Replacements in a minibinder against arginine–tRNA ligase

The target is cytoplasmic arginine–tRNA ligase from Pseudocrenilabrinae, possibly a single domain of it.

Target sequence: MLNINQRLQEVFGEAIRASCPELDNPPLSIAPSQQGKFGDYQCNSAMSMSQMLKAKGIKMNPREIAEKIITNLPDNELVQKTEVAGPFINIYLQKTFVSKQLSNLLINGVQPPPLPSKKK

Starting binder sequence: SGEARRKLERAIRELKRVTAELERAIRELGYETPTEQAFLSYLRNNKFDDEEEALGMIASAKEIIEIIRSN

Folding the sequences together gives this model.
Amino acid sequence: MLNINQRLQEVFGEAIRASCPELDNPPLSIAPSQQGKFGDYQCNSAMSMSQMLKAKGIKMNPREIAEKIITNLPDNELVQKTEVAGPFINIYLQKTFVSKQLSNLLINGVQPPPLPSKKK
Amino acid sequence: SGEARRKLERAIRELKRVTAELERAIRELGYETPTEQAFLSYLRNNKFDDEEEALGMIASAKEIIEIIRSN
């Protein structure tokens, strides 16, 4: 089953590492947006990255970092577009990709959903 | 420098005012906004000792307020 959050973390993780190679284990913070005006998901890693860079004597505000991350975003099928808003990256998913994955599940059969793992 | 310090102090006062407005805008949404709450926390807890940095944050906060309040 496609995990949108995991795929976004892979794509943005690569971009984040390429954008600020000076940082060890830069934070990867991606969450669903609760309003459509902020896209489908938001990445807010740039604020923590700015603090980490400042601690290393490098001045780069969160908006500059967010723009750099977008520049380094690898080609992918999942993200339709991105948009910098303040310190955030608003992420818009490719609707046709999501629809195609759902159609493939319906045509080729559906794996049972995983059982809740917290039972034990 | 006295001028540089005065400019920074003015920017910090403006940033505090805009931060309070951002908090108000977030509360008007009436539900959890974890990304915007993280920005609010960043503005409150981060030290801004450079005027350019503070002015950049003021601009970013105003942009988010406008997005929240747009229809």

All structures and outcomes described here are computed, and none has been tested in the laboratory.

Round 1 applies Glu36Gln/Asn46Asp/Glu63Ile to the starting binder, and predicted binding is much weaker. The variant cannot be placed reliably, so only its former contacts are known. Binder Glu36 lay against target Phe38, and Asn46 grazed target Gln51. Glu63, in the binder's third helix, formed a salt bridge with target Arg63, rested on Ala85 and hydrogen-bonded to the Gly86 backbone. The starting design remains the baseline.

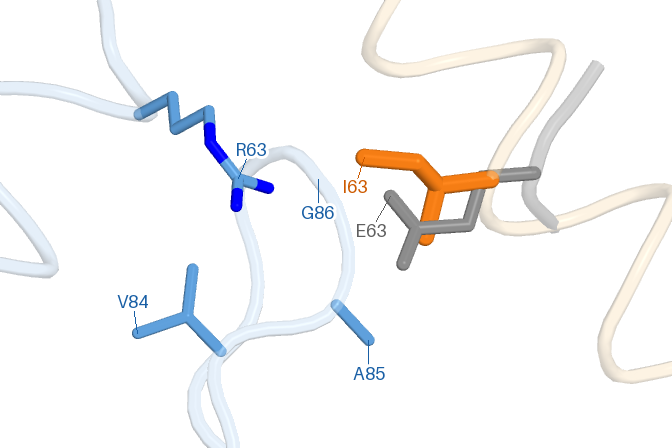
Glu63Ile near target Arg63, Val84, Ala85 and Gly86, with the old side chain gray, the new one orange and target residues blue. Only one of the repeated predictions is pictured each time, with dashes for its possible hydrogen bonds; a bond that most other predictions lack is treated as absent in the text.

Round 2 makes Glu63Ile alone, which gives a far poorer predicted binder. Again no dependable pose emerges. Isoleucine can form neither the salt bridge nor the side-chain hydrogen bond, which probably explains the loss, and this replacement could by itself account for round 1. It is discarded.

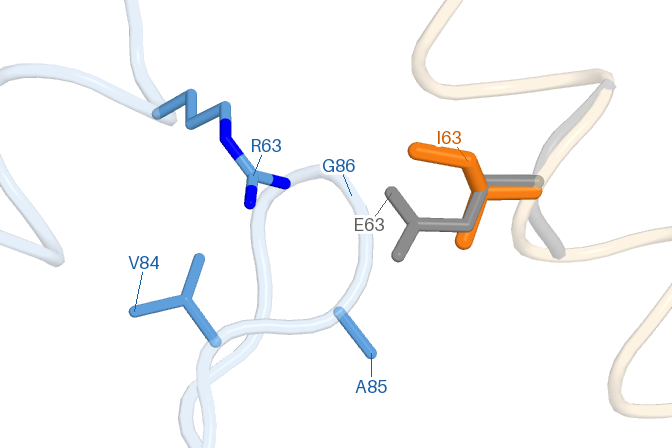
Glu63Ile laid onto the earlier pose, with target Arg63, Val84, Ala85 and Gly86.

With Lys47Asp/Ile67Glu in round 3, the modelled interface deteriorates. Both binder positions keep their backbone hydrogen bonds, 47 to target Lys54 and 67 to target Lys37. Glu67 still meets target Phe38 but no longer lies along Lys37 as isoleucine did. A charged group may suit this greasy surface poorly, although the two replacements are not separated. Neither is kept.

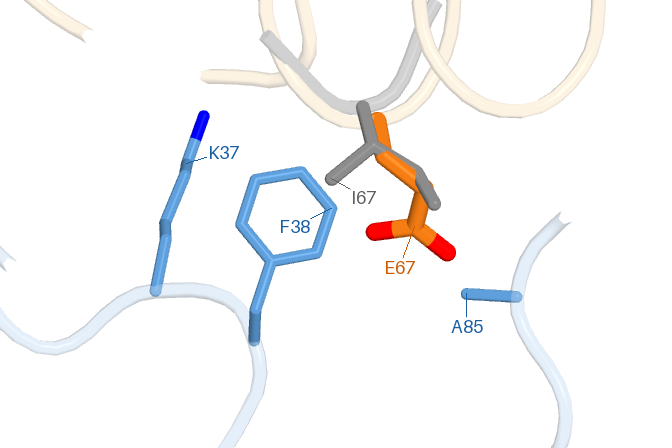
Ile67Glu with target Lys37, Phe38 and Ala85.

Round 4 introduces Thr35Asn/Tyr42Phe/Lys47Pro, and predicted binding is stronger. In the binder's second helix, Thr35 hydrogen-bonded to target Gln42, whereas Asn35, whose amide both donates and accepts, also reaches Asn44. Phe42 retains the tyrosine's contacts with target Met47, Gln51 and Pro62, suggesting that the hydroxyl is dispensable. Pro47 preserves the backbone bond to target Lys54 and may stiffen its loop. Credit cannot be divided among the three, and all enter the baseline.

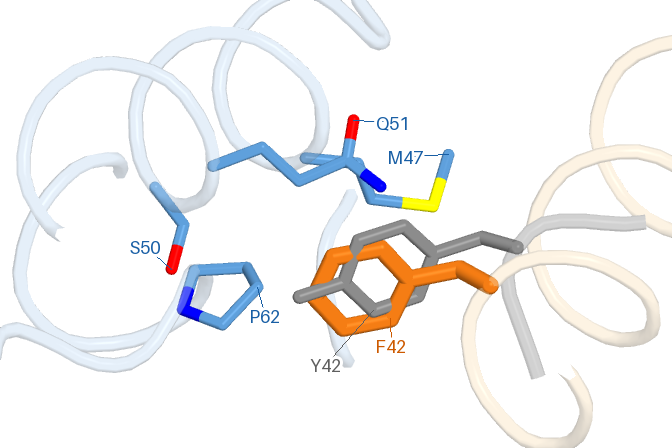
Tyr42Phe with target Met47, Ser50, Gln51 and Pro62.

In round 5, Phe42Asp/Ile68Leu is expected to hurt. Asp42 hydrogen-bonds to target Gln51 but gives up the ring's packing against Met47, Gln51 and Pro62. Leu68 keeps its backbone bond to target Lys37 and adds contact with Phe38, so uncovering the largely nonpolar patch opposite binder position 42 is the likelier cause. The baseline stands.

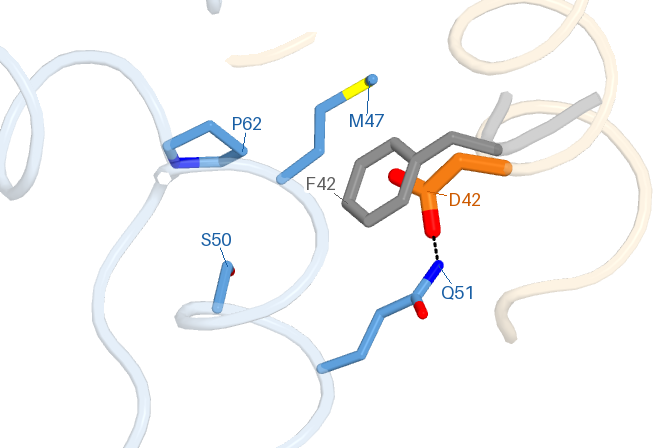
Phe42Asp with target Met47, Ser50, Gln51 and Pro62.

Round 6 brings Phe42Leu/Phe48Leu/Glu53Gln, and the modelled interface deteriorates sharply. With no trustworthy pose, any explanation rests on what is removed: the binder's ring at 42, a second ring at 48 that only brushed target Lys54, and the charge with which Glu53 paired with that lysine. Any of these may contribute, and all three replacements are dropped.

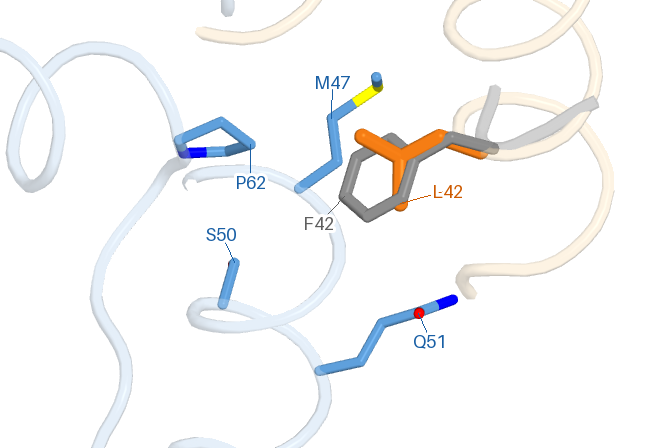
Phe42Leu laid onto the earlier pose, with target Met47, Ser50, Gln51 and Pro62.

Ser60Asp, in round 7, yields a better predicted binder. Serine simply rested on target Gly86. Aspartate keeps that contact and adds a salt bridge to target Arg63, which binder Glu63 already engages. An arginine can pair with two carboxylates, so this added charge match probably supplies the gain. Asp60 joins the baseline.

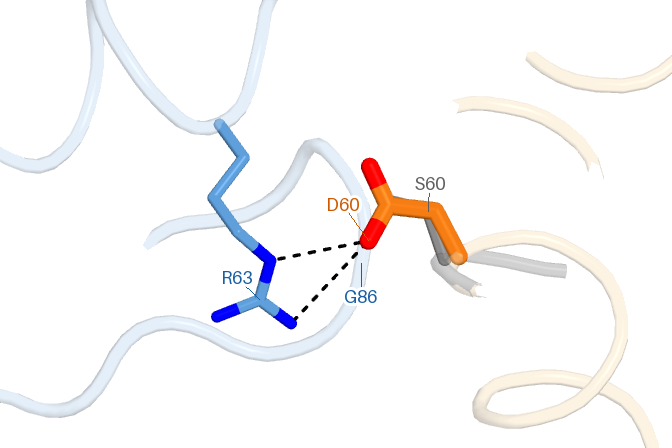
Ser60Asp with target Arg63 and Gly86.

After Glu36Phe/Phe42His in round 8, predicted binding is essentially unchanged. Phe36 settles against target Phe38 and Phe88, which glutamate scarcely reached. His42 holds on to target Met47, Gln51 and Pro62 and hydrogen-bonds to Gln51, but loses Ser50. Both replacements may be neutral, or a gain may offset a loss. The baseline is retained.

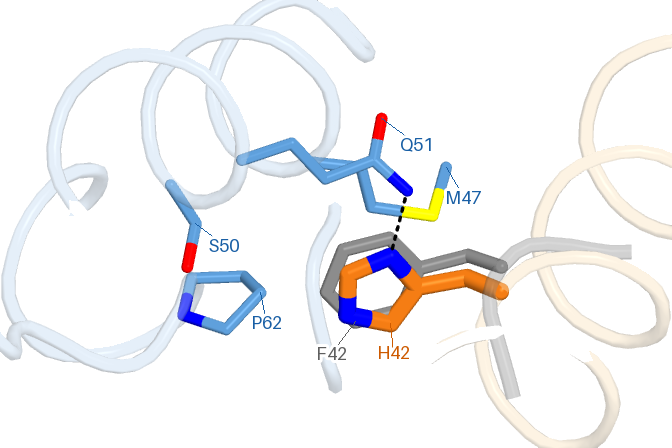
Phe42His with target Met47, Ser50, Gln51 and Pro62.

Round 9 tests Asn46Leu/Glu53Ile, and predicted binding is weaker. Binder position 46 goes from marginal contact to nothing persistent. Ile53 touches only target Asn61, giving up the salt bridge to Lys54, contact with Lys59 and a backbone hydrogen bond to Asn61. Binder Asp49 shifts from target Lys59 to Lys54, apparently without making up the loss. As in round 6, this lysine-rich site may miss the acid at 53. The pair is set aside.

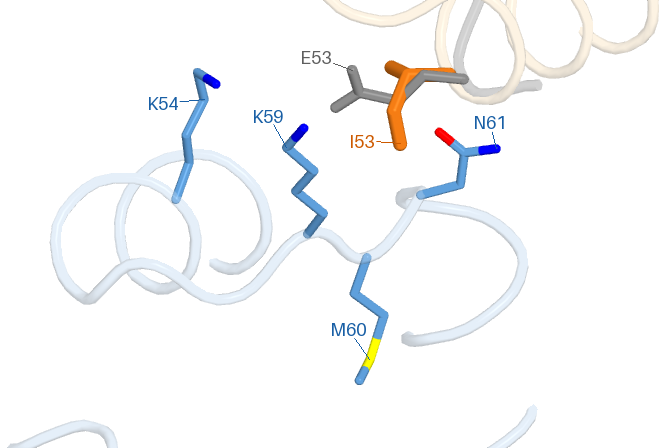
Glu53Ile with target Lys54, Lys59, Met60 and Asn61.

The replacement in round 10, Gly56Ser, is expected to hurt. Serine hydrogen-bonds to target Asn61, which glycine hardly touched. However, binder Glu53 loses its backbone bond to that residue, Asp50 loses packing against target Lys59, and Phe42 leaves target Ser50. Even a small side chain here may disturb the surrounding fit, and glycine stays.

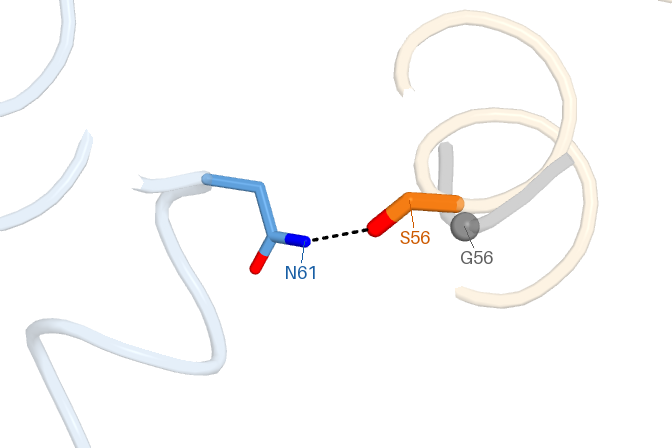
Gly56Ser with target Asn61.

Round 11 combines Glu36Ile/Phe48Trp, and the modelled interface improves. Ile36 fits against target Phe38 and Phe88, a more natural partner for those rings than a carboxylate, and binder Tyr31 and Ile68 also gain contact with Phe38. Trp48 only skims target Lys54 and Asn61. The contacts point to position 36, but the tryptophan may also contribute, especially as Phe36 reached the same rings in round 8 without a net gain. Both replacements pass into the baseline.

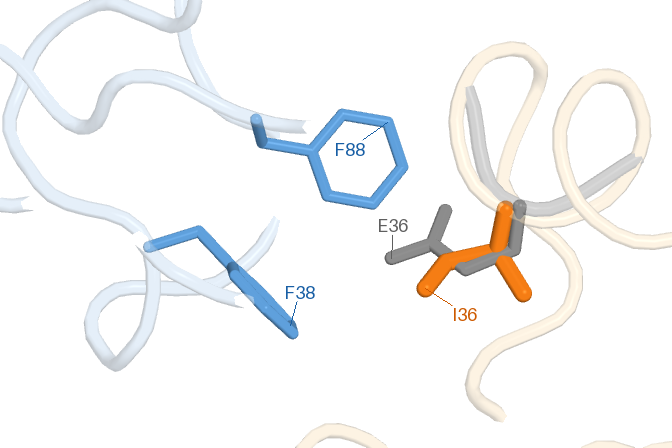
Glu36Ile with target Phe38 and Phe88.

In round 12, Asp49Tyr/Ile64Glu/Asn71Asp produces a much poorer predicted binder. Tyr49 forfeits a salt bridge to target Lys54, while position 71 stays at the fringe near target Lys37. Ile64 covered target Ala85, Gly86, Pro87 and Phe88, of which Glu64 meets only the last. Placing a charge on this nonpolar stretch is plausibly the main cost, though it is not tested alone. None is adopted.

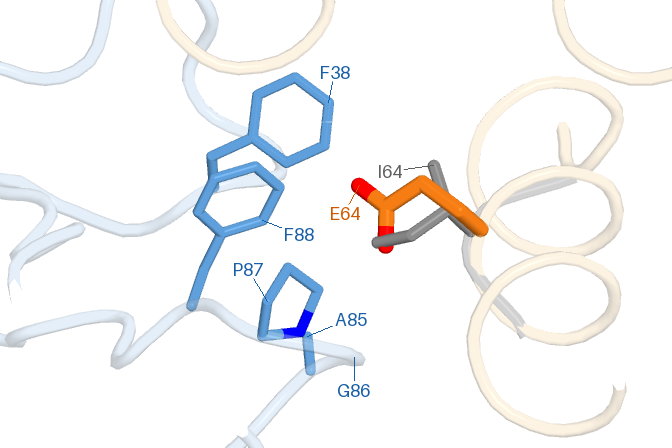
Ile64Glu with target Phe38, Ala85, Gly86, Pro87 and Phe88.

Round 13 makes Asn35Ser/Ile36Met, and predicted binding weakens. Ser35 reproduces the hydrogen bonds to target Gln42 and Asn44, so the contacts reveal no defect there. Met36 touches target Phe38 but misses Phe88, and binder Tyr31 slips off Phe38. The flexible methionine may fill this site less snugly than isoleucine. The baseline is unchanged.

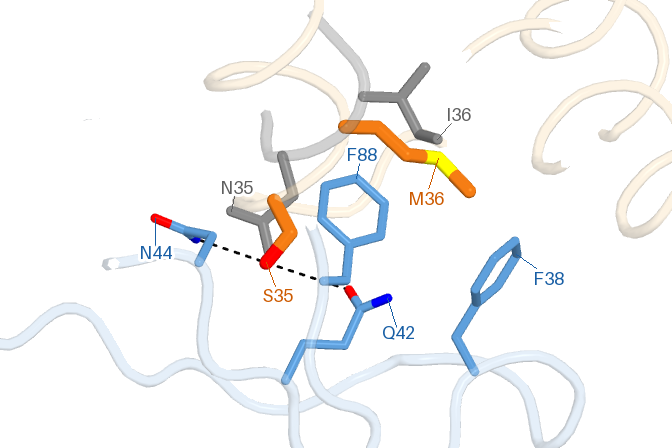
Asn35Ser/Ile36Met with target Phe38, Gln42, Asn44 and Phe88.

With Asn35Tyr/Phe39Val/Ser70Glu in round 14, the modelled interface deteriorates greatly. Tyr35 trades the hydrogen bonds to target Gln42 and Asn44 for new ones to Ser29, Ile30 and Ala31, mostly through their backbone. Val39 touches the same target Met47, Pro87 and Phe88 as phenylalanine, with less bulk, and Glu70 keeps the backbone bond to target Lys37. Binder Glu53, Met57 and Ile64 each lose a contact, so a larger residue at 35 and a smaller one at 39 may unseat the helices. The variant is dropped.

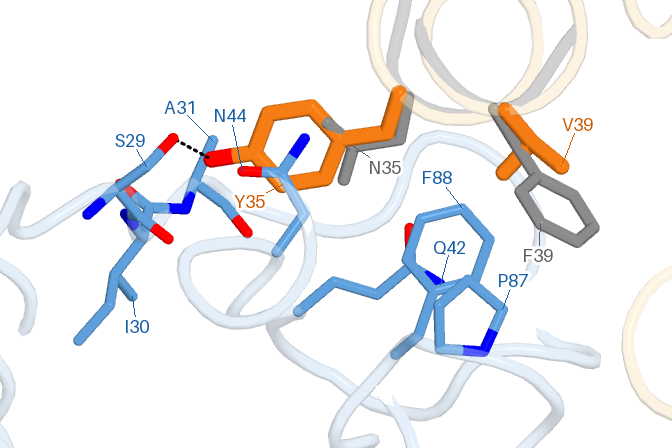
Asn35Tyr/Phe39Val with target Ser29, Ile30, Ala31, Gln42, Asn44, Pro87 and Phe88.

Tyr31Phe/Glu63Met/Ile67Ala, in round 15, gives a poorer predicted binder. Phe31 keeps the tyrosine's contacts and adds target Lys37, while Ala67 stops packing on that lysine. Met63 still rests on target Ala85 but lacks the bonds to Arg63 and Gly86, a likely cost given round 2. The decline is milder here, perhaps because binder Asp60 now also engages the arginine. These replacements are not carried forward.

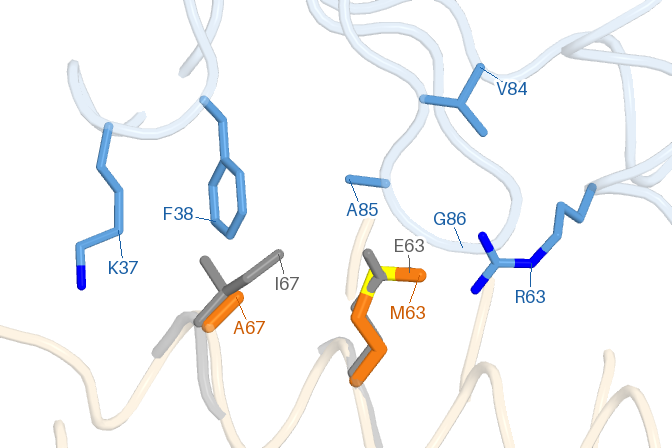
Glu63Met/Ile67Ala with target Lys37, Phe38, Arg63, Val84, Ala85 and Gly86.

Round 16 tests Tyr31Ser, which is expected neither to help nor to hurt. The tyrosine, in a binder loop, lay against target Gln35 and Phe38. Serine instead hydrogen-bonds to Gln35, and binder Leu29 moves against that residue, possibly compensating for the missing ring. Tyrosine remains in the baseline.

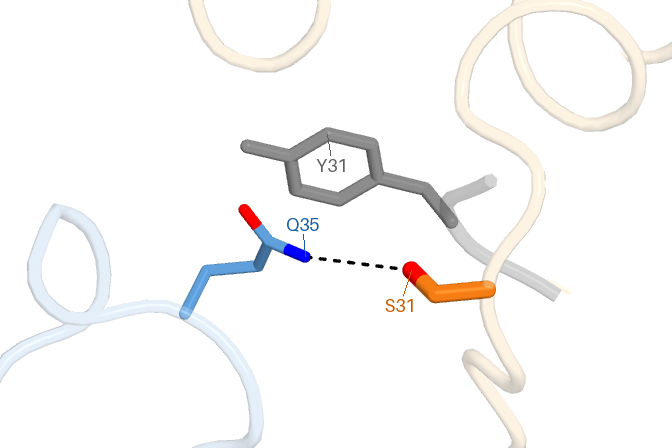
Tyr31Ser with target Gln35, the old binder laid onto the new pose.

The best design overall is the baseline from round 11, carrying Thr35Asn/Glu36Ile/Tyr42Phe/Lys47Pro/Phe48Trp/Ser60Asp. It is a far better predicted binder than the starting design, and its interface is modelled with confidence.

Final binder sequence: SGEARRKLERAIRELKRVTAELERAIRELGYETPNIQAFLSFLRNNPWDDEEEALGMIADAKEIIEIIRSN

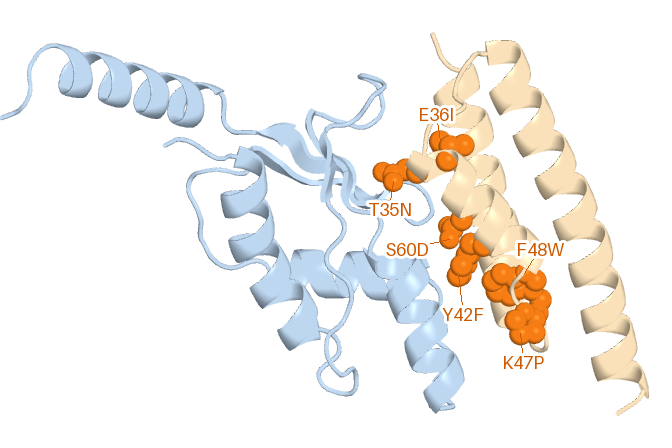
The whole final complex, with the target pale blue, the binder pale orange and side chains that differ from the start as orange spheres.

The predictions favor a binder that covers the target's nonpolar patches and meets its basic residues with acids. The clearest evidence, from single replacements, supports binder Glu63 and Asp60 opposite target Arg63, and glycine over serine at binder position 56. Combined replacements suggest isoleucines at binder 36, 64 and 67 over the surface formed by target Phe38 and Ala85 to Phe88, and aromatic rings at binder 39 and 42 around target Met47. They also favor asparagine at binder 35, facing target Gln42 and Asn44, and acids at binder 49 and 53, facing target Lys54. Binder position 31 tolerates either tyrosine or serine. The predictions argue against removing those acids, putting charges on the nonpolar patches, or accepting a new hydrogen bond at the expense of the surrounding fit.